Scientist: How does a small helical protein grip a surface where acidic side chains, which are costly to pull out of water, lie among aromatic and aliphatic ones? That is the problem at this site on CheE, a chemotaxis protein from Brevundimonas.

The target sequence is: MSVITWVRRKSRLASLISAPGGISVGAALKAADANLAPMRQEAMAVINDRLNTLSTIRSEDGPTDARVDRVYQASSTILDAASPFDLAHVSRAAHNLCEIADSHQYGRPFDWRVVDVHVRAMSLLMSLPTDDTAARDQVLQGLYQLAHKKGIAQKA

The starting minibinder is: QSILDEIFSEFDFSSLESEEEAEEKFDELIKKYLKNNPLSEEEIERIRDRFIRRALRIINFKR

Folding the sequences together gives this model.
């Protein structure tokens, strides 16, 4: 663990304010906001690409077990991409699909409708207004109930 | 395949708090299983990978 701590924080701020030609706090905040939008757009592009992948895995050649492992990999990527920003509901949906894939018993049939429902749900979550938390919660509740019907429940 | 079911289906992954704890718990579970069920090193490593990946995802998601 680094021993470098918060000690230099005030010193760095004072240097920025004092320096001739330094930027204003307002300009710095606007520059930070401008950088966040492209990063969020890149995360959304990754998520959409993996949603497209999830939509096609059922139709791929190969054994069911291998295709379910591909479901896990795509969902795990979505989970990671959606972790920052205001995409937490998408990350929760992806986590739920990861749990379903991890709970798949090799050699047994897999209910591919579960994947279709999660893809549709995540697409909807990405399109909903940021402040509509109630709608996002309802979507997730539906996904959690689906996992419960499949016997996939994590103990507290 | 049935090996994974026996180890994973009864274990509560939500009880784990760190990667170190997950590795320790896996070692306990696999040792008990191996007393009556020989497995190759390749099989043990495959099962470990599945156990640890699931444990880490659940641990990190709680944070």
């Amino acid at each position: 663990m680094s021993v470098i701590t918060w000690v230099r924080r005030k010193s760095r701020l004072a240097s920025l304010i004092s320096a001739p030609g330094g930027i204003s706090v307002g300009a710095a905040l606007k520059a930070a906001d401008a950088n966040l939008a492209p990063m969020r757009q890149e995360a959304m592009a990754v998520i959409n690409d993996r949603l497209n992948t999830l939509s096609t895995i059922r139709s791929e050649d190969g054994p069911t077990d291998a295709r379910v492992d591909r479901v896990y990999q795509a969902s795990s990527t979505i989970l990671d991409a959606a972790s920052p920003f205001d995409l937490a509901h998408v990350s929760r949906a992806a986590h739920n699909l990861c749990e379903i894939a991890d709970s798949h018993q090799y050699g047994r049939p897999f209910d591919w409708r579960v994947v279709d429902v999660h893809v549709r749900a995540m697409s909807l979550l990405m399109s909903l207004p940021t402040d509509d938390t109630a709608a996002r919660d309802q979507v997730l509740q539906g996904l959690y109930q689906l996992a419960h019907k499949k016997g996939i429940a994590q103990k507290a | 395949q049935s090996i994974l079911d026996e180890i994973f289906s009864e274990f509560d992954f939500s009880s784990l708090e760190s990667e170190e704890e997950a590795e320790e718990k896996f070692d306990e579970l696999i040792k008990k299983y191996l007393k009556n069920n020989p497995l190759s090193e390749e099989e043990i490593e495959r099962i470990r990978d599945r156990f640890i990946r699931r444990a880490l995802r659940i641990i990190n998601f709680k944070r």

Colleague: Every structure and outcome here is a computed view of the interface, with nothing measured at the bench. The binder starts with its third helix against the target and a touch from its first. Each mutant is compared with the template, the best design so far.

Scientist: What do Arg50Thr and Ile58Thr do in the binder's third helix?

Colleague: Predicted binding is much weaker. In the template, Arg50 hydrogen-bonds to the backbone of target Asp102 and rests against Tyr106, while Ile58 lies against target Glu99. Threonine probably lacks arginine's reach, but the mutant has no reliable placement, and either mutation could be responsible.

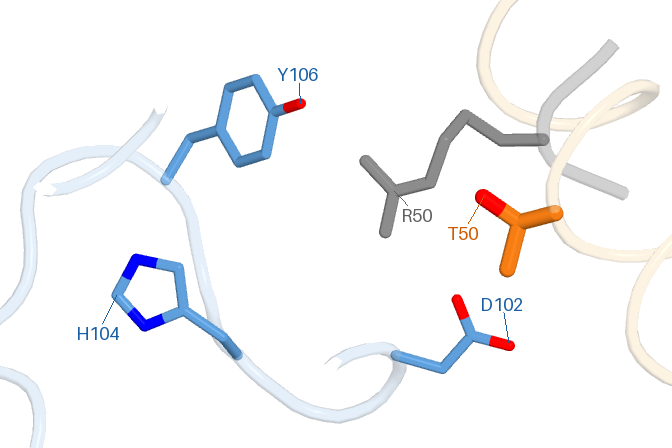
Arg50Thr near target Asp102, His104 and Tyr106, with the old side chain gray, the new one orange and target residues blue. Dashes in these pictures mark polar contacts in a single prediction; the text follows the consensus of the predictions, so the two can differ.

Scientist: And Asp12Ala, Arg50Gln, Ile58Val and Phe61Leu together?

Colleague: They are expected to hurt badly. Binder Asp12, in a loop, has no lasting contact, whereas Phe61 nestles against target Ser91, Arg92 and His95. Shrinking two hydrophobic side chains while removing Arg50's charge may explain why no convincing complex emerges.

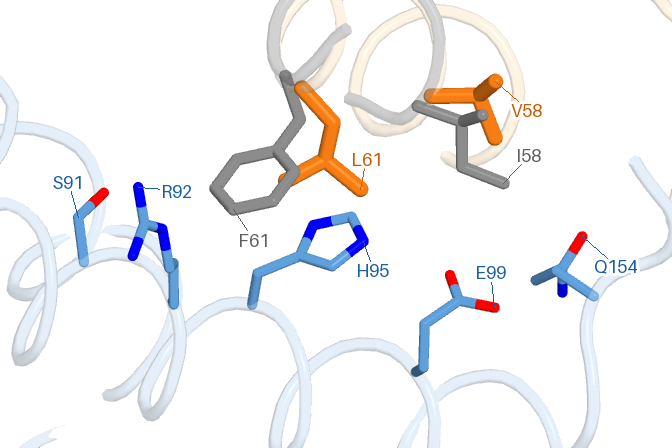
Phe61Leu and Ile58Val overlaid on the template's pose, near target Ser91, Arg92, His95 and Glu99.

Scientist: What about Arg54Tyr with Phe61Glu?

Colleague: Predicted binding is far weaker, with no trustworthy pose. Binder Arg54 forms a salt bridge to target Glu99, which tyrosine cannot do. Glutamate also replaces an aromatic ring with negative charge, plausibly unwelcome beside an acidic site.

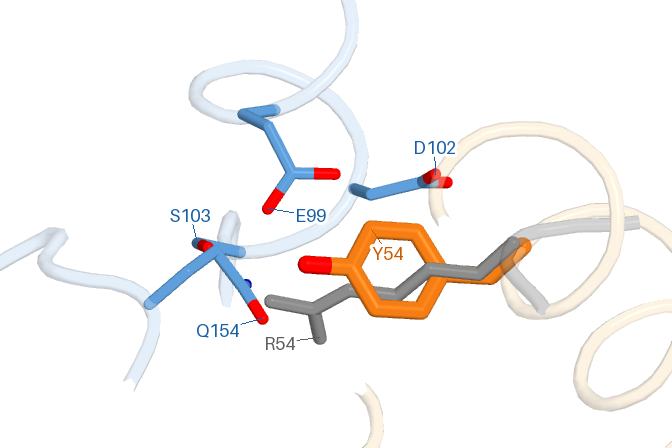
Arg54Tyr overlaid on the template's pose, near target Glu99 and Asp102.

Scientist: How do Ser2Thr and Asp49Tyr fare?

Colleague: Predicted binding is stronger, and both enter the template. Neither original residue holds a steady contact. Now the binder shifts, Tyr49 on its third helix hydrogen-bonds to target Gln73, and Thr2 near its amino terminus grazes target Gln105 and Tyr106. Tyrosine's reach and the loss of a negative charge could both contribute.

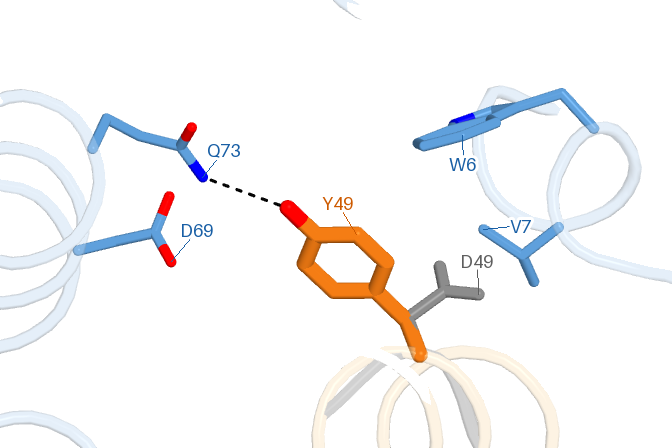
Asp49Tyr near target Asp69 and Gln73, with the old binder laid onto the new pose.

Scientist: What follows from Asp5Glu, Ser9Glu, Leu16Val and Tyr33Lys?

Colleague: The set is expected to help, and all four carry forward. Glu5 in the binder's first helix leans on target Gln105 as aspartate does, while the other three positions have no steady contact before or after. The pose adjusts and binder Thr2 gains a hydrogen bond to Gln105, so the benefit may be indirect.

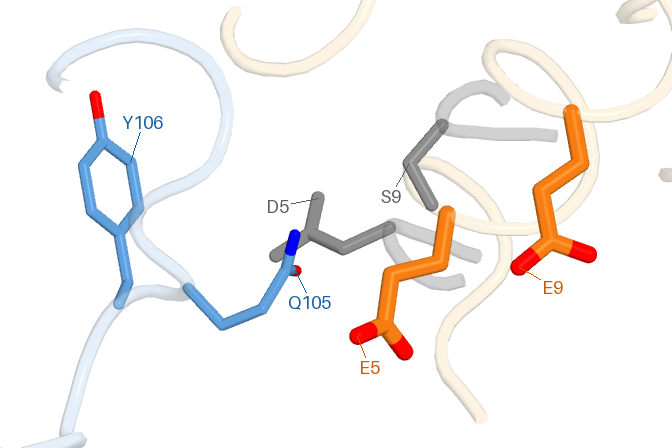
Asp5Glu and Ser9Glu, shown with target Gln105 and Tyr106.

Scientist: And Arg50Lys with Phe61Asp?

Colleague: Predicted binding weakens sharply, and the placement becomes uncertain. In this template, Arg50 hydrogen-bonds to the backbone of target Asp102 and His104 and pairs with Asp102's charge, while Phe61 also reaches target Leu79. Lysine keeps the charge, but aspartate seems a poor substitute for a ring lying against leucine.

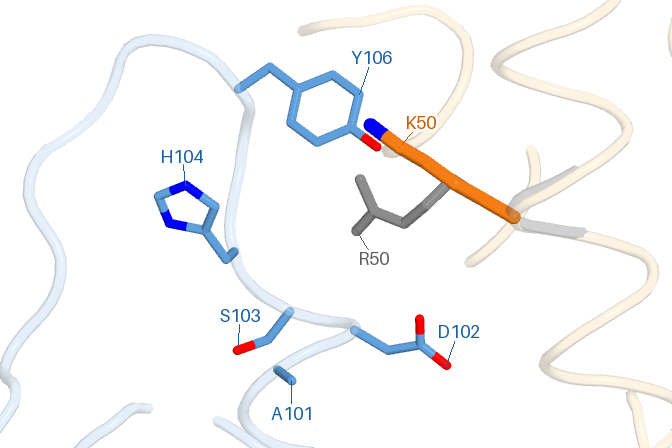
Arg50Lys overlaid on the template's pose, near target Asp102, His104 and Tyr106.

Scientist: What happens with Leu4Val and Arg54Tyr?

Colleague: They are expected to hurt greatly, leaving no dependable pose. Leu4, in the binder's first helix, only brushes target Gln105. Arg54 pairs with target Glu99 and lies against Asp102, so its loss is the likelier cause.

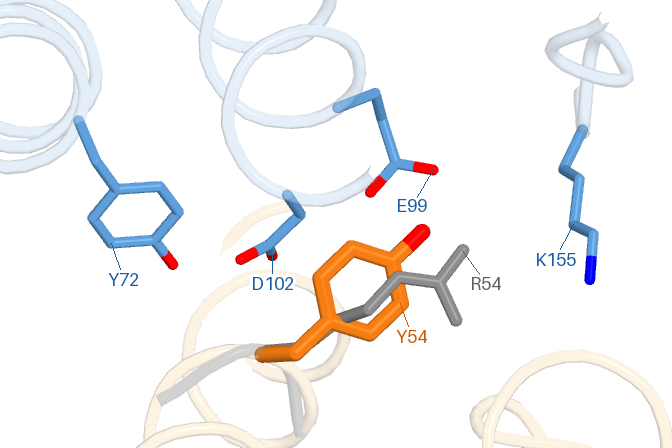
Arg54Tyr superimposed on the template's pose, with target Tyr72, Glu99 and Asp102.

Scientist: How about Glu5Lys with Arg54Gln?

Colleague: Binding is predicted to be much weaker, with no clear docking. Glutamine is polar but cannot keep the salt bridge to target Glu99. Lysine adds positive charge at the position facing target Gln105, which apparently does not compensate.

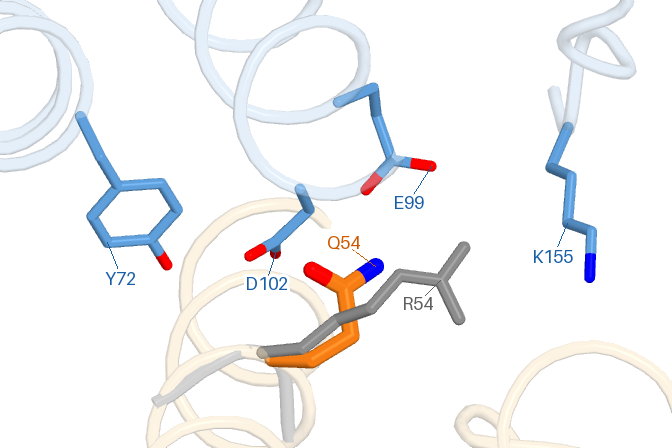
Arg54Gln overlaid on the template's pose, near target Glu99 and Asp102.

Scientist: What do Arg50Tyr and Arg57Leu give?

Colleague: Far weaker predicted binding, and no credible complex. Binder Arg57 forms salt bridges to target Glu99 and Asp102, hydrogen-bonds to Tyr72 and His95, and lies against Leu79 and Cys98. Leucine could imitate only the nonpolar part of that job, and tyrosine removes Arg50's charge as well.

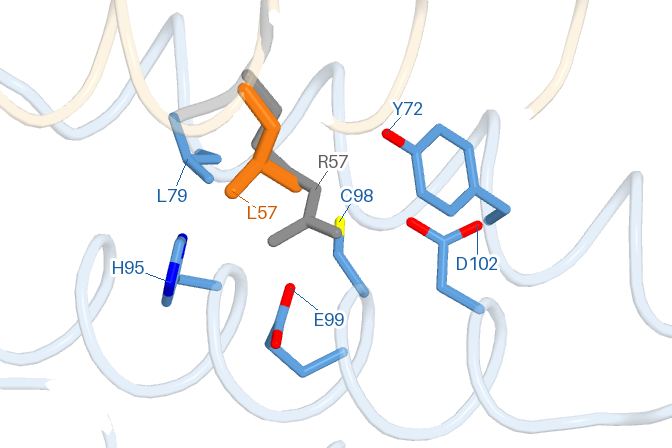
Arg57Leu overlaid on the template's pose, among target Tyr72, His95, Glu99 and Asp102.

Scientist: And Glu5Leu with Arg46Met?

Colleague: Predicted binding is weaker. Leu5 still meets target Gln105, and Met46, on the third helix, settles against target Tyr106, which arginine only skims. But the binder shifts, losing Thr2's hydrogen bond to Gln105, Arg50's salt bridge to target Asp102 and Arg54's contact with that aspartate. The added packing seems not to repay those losses.

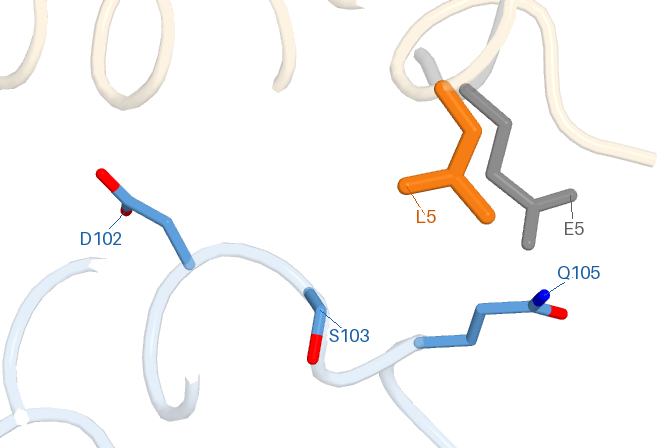
Glu5Leu near target Asp102 and Gln105, with the old binder laid onto the new pose.

Scientist: What of Arg53Lys, Arg54Tyr, Arg57Ile and Phe61Glu?

Colleague: That combination is expected to hurt severely. Binder Arg53 bridges target Asp69 and Asp102 and rests on Tyr72. Lysine retains its charge, but two neighboring arginines and the aromatic ring disappear. So much of the binding face changes that the uncertain pose cannot be traced to one mutation.

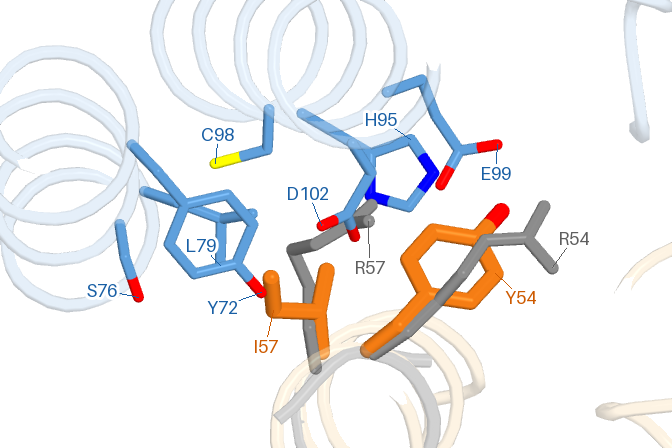
Arg57Ile and Arg54Tyr overlaid on the template's pose, near target Tyr72, His95, Glu99 and Asp102.

Scientist: How does Arg57Ser with Arg63Tyr compare?

Colleague: Its predicted binding is much weaker, with no settled placement. Arg63, at the binder's tip, has no regular partner. Suspicion therefore falls on serine, which looks too short to replace Arg57 among the target's rings and acids.

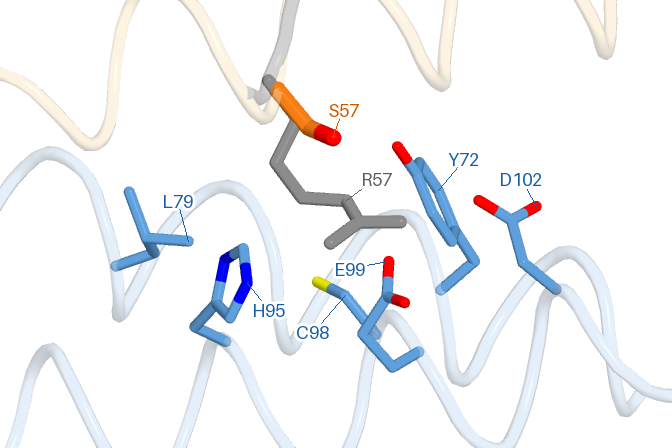
Arg57Ser overlaid on the template's pose, among target Tyr72, His95, Glu99 and Asp102.

Scientist: And Arg50Leu, Arg54Asn, Arg57Ser and Arg63Trp?

Colleague: They are expected to hurt a great deal. The template's Arg50, Arg54 and Arg57 all pair with target Glu99 or Asp102, and every replacement is neutral. Lost charge complementarity is a plausible reason that no reliable pose remains.

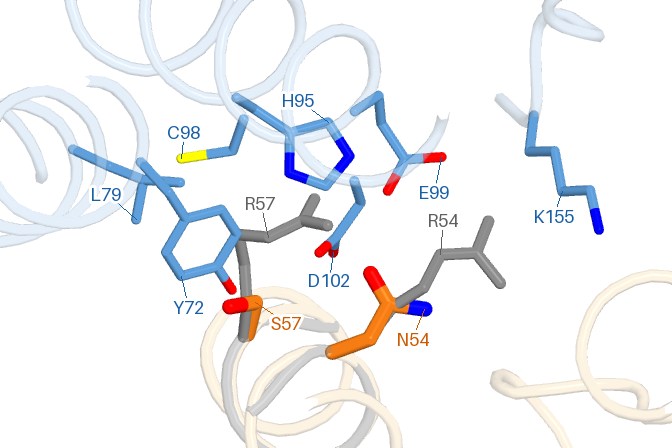
Arg57Ser and Arg54Asn overlaid on the template's pose, near target His95, Glu99 and Asp102.

Scientist: What comes of Arg53Thr with Arg54Tyr?

Colleague: Predicted binding is far weaker, and the docking is unresolved. These adjacent binder arginines together span target Asp69, Glu99 and Asp102. Hydroxyl groups can donate hydrogen bonds, but presumably cannot match that attraction.

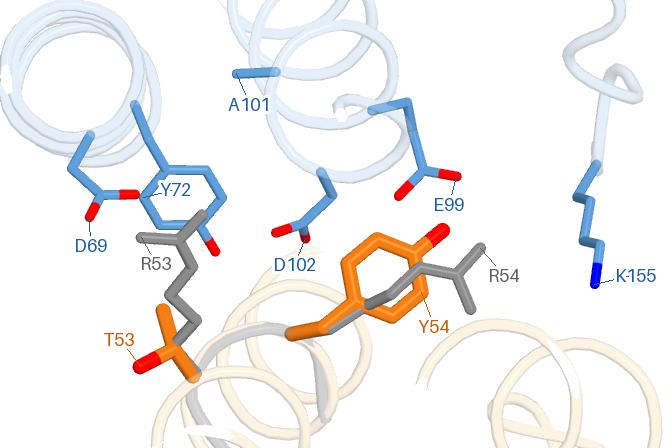
Arg54Tyr and Arg53Thr overlaid on the template's pose, near target Asp69, Glu99 and Asp102.

Scientist: And Arg50Thr with Arg54Lys?

Colleague: The pair is expected to hurt heavily, with no firm placement. Threonine probably cannot reach the target backbone that Arg50 holds. Lysine could in principle still pair with target Glu99, so this does not establish whether position 54 needs arginine itself.

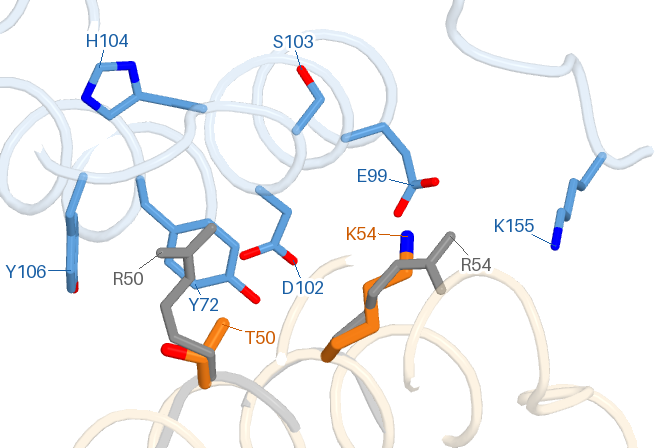
Arg50Thr and Arg54Lys overlaid on the template's pose, near target Glu99, Asp102 and His104.

Scientist: What about Leu4Gln with Ile59Lys?

Colleague: Predicted binding is stronger, and this mutant becomes the template. Where leucine just grazes target Gln105, Gln4 hydrogen-bonds to the backbone of target Asp102. Position 59, on the third helix, has no steady contact either way. The binder moves, giving up Thr2's hydrogen bond to Gln105 and the packing of its Phe8 and Arg54 against Asp102. The new amide bond partner may outweigh those losses, though neither mutation appears alone.

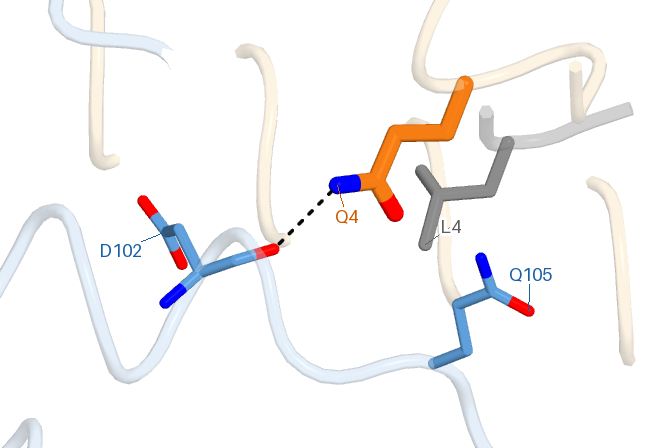
Leu4Gln beside target Asp102 and Gln105.

Scientist: How do Arg50Lys and Arg63Gln fare?

Colleague: They are expected to hurt. Lys50 keeps the hydrogen bonds to the backbone of target Asp102 and His104 but loses arginine's packing against Asp102, while binder position 63 stays unengaged. Arginine's broad, flat end may fit better than lysine's small one.

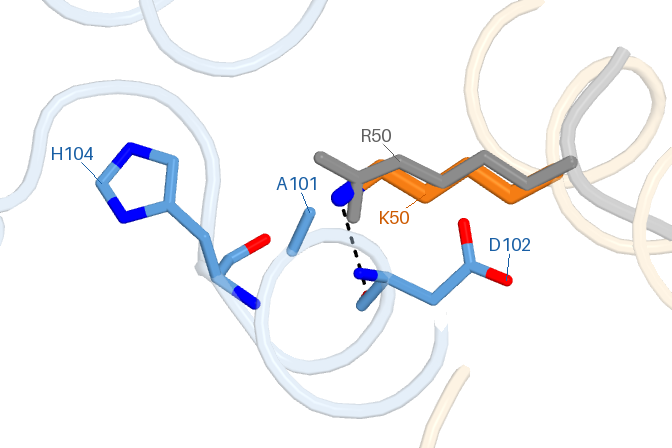
Arg50Lys beside target Ala101, Asp102 and His104.

Scientist: And Gln4His, Arg46Ile, Arg53His and Phe61Trp?

Colleague: Predicted binding is much weaker, without a believable pose. The mutations put at risk Gln4's backbone hydrogen bond, Arg46's packing against target Tyr106 and Arg53's salt bridges. Histidine is shorter than arginine and mostly neutral, and tryptophan may crowd Phe61's spot, but their effects cannot be separated.

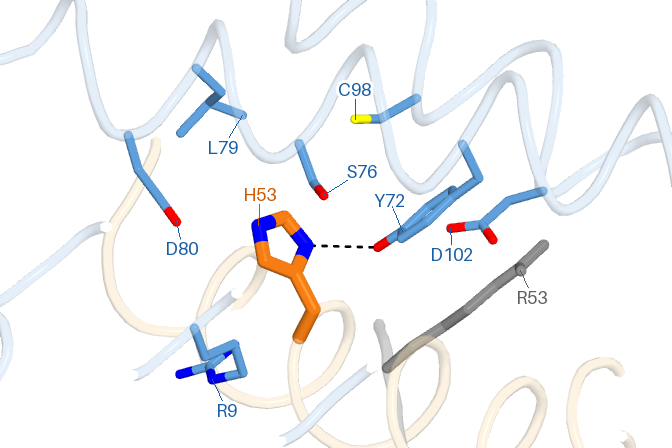
Arg53His near target Tyr72, Leu79 and Asp102.

Scientist: Which design comes out best overall?

Colleague: The one carrying Ser2Thr, Leu4Gln, Asp5Glu, Ser9Glu, Leu16Val, Tyr33Lys, Asp49Tyr and Ile59Lys. Its predicted binding is far stronger than the starting design's, and its interface is modelled with confidence.

Its sequence is: QTIQEEIFEEFDFSSVESEEEAEEKFDELIKKKLKNNPLSEEEIERIRYRFIRRALRIKNFKR

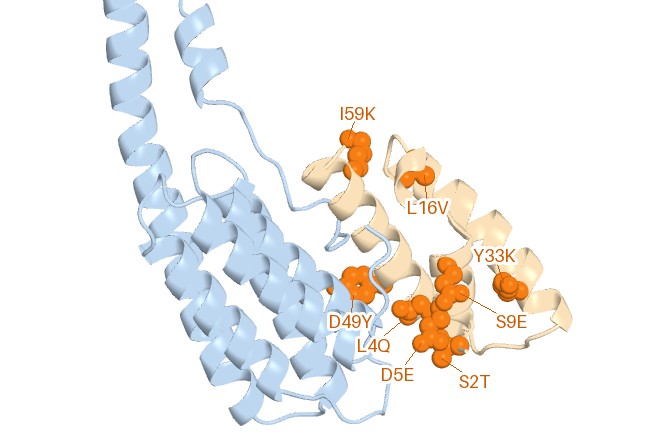
The final complex, with the target pale blue, the binder pale orange and side chains that differ from the start as orange spheres.

Scientist: So what does this target want from a binder?

Colleague: The predictions favor a helix presenting Arg50, Arg53, Arg54 and Arg57 to the target's acidic patch of Asp69, Glu99 and Asp102. Arginine seems suited because it combines charge, hydrogen bonding and packing. They also favor keeping binder Phe61 against target Leu79, Ser91, Arg92 and His95.

Around that core, the gains accompany polar side chains. In the best design, Tyr49 hydrogen-bonds to target Asp69 and Gln73, Gln4 to the backbone of target Asp102, and Glu5 to target Gln105.

Avoid neutralizing or shortening the core arginines, putting an acid at position 61, or trading polar contacts at the rim for hydrophobic ones. Every mutant combines mutations, so each preference for a single position remains an inference.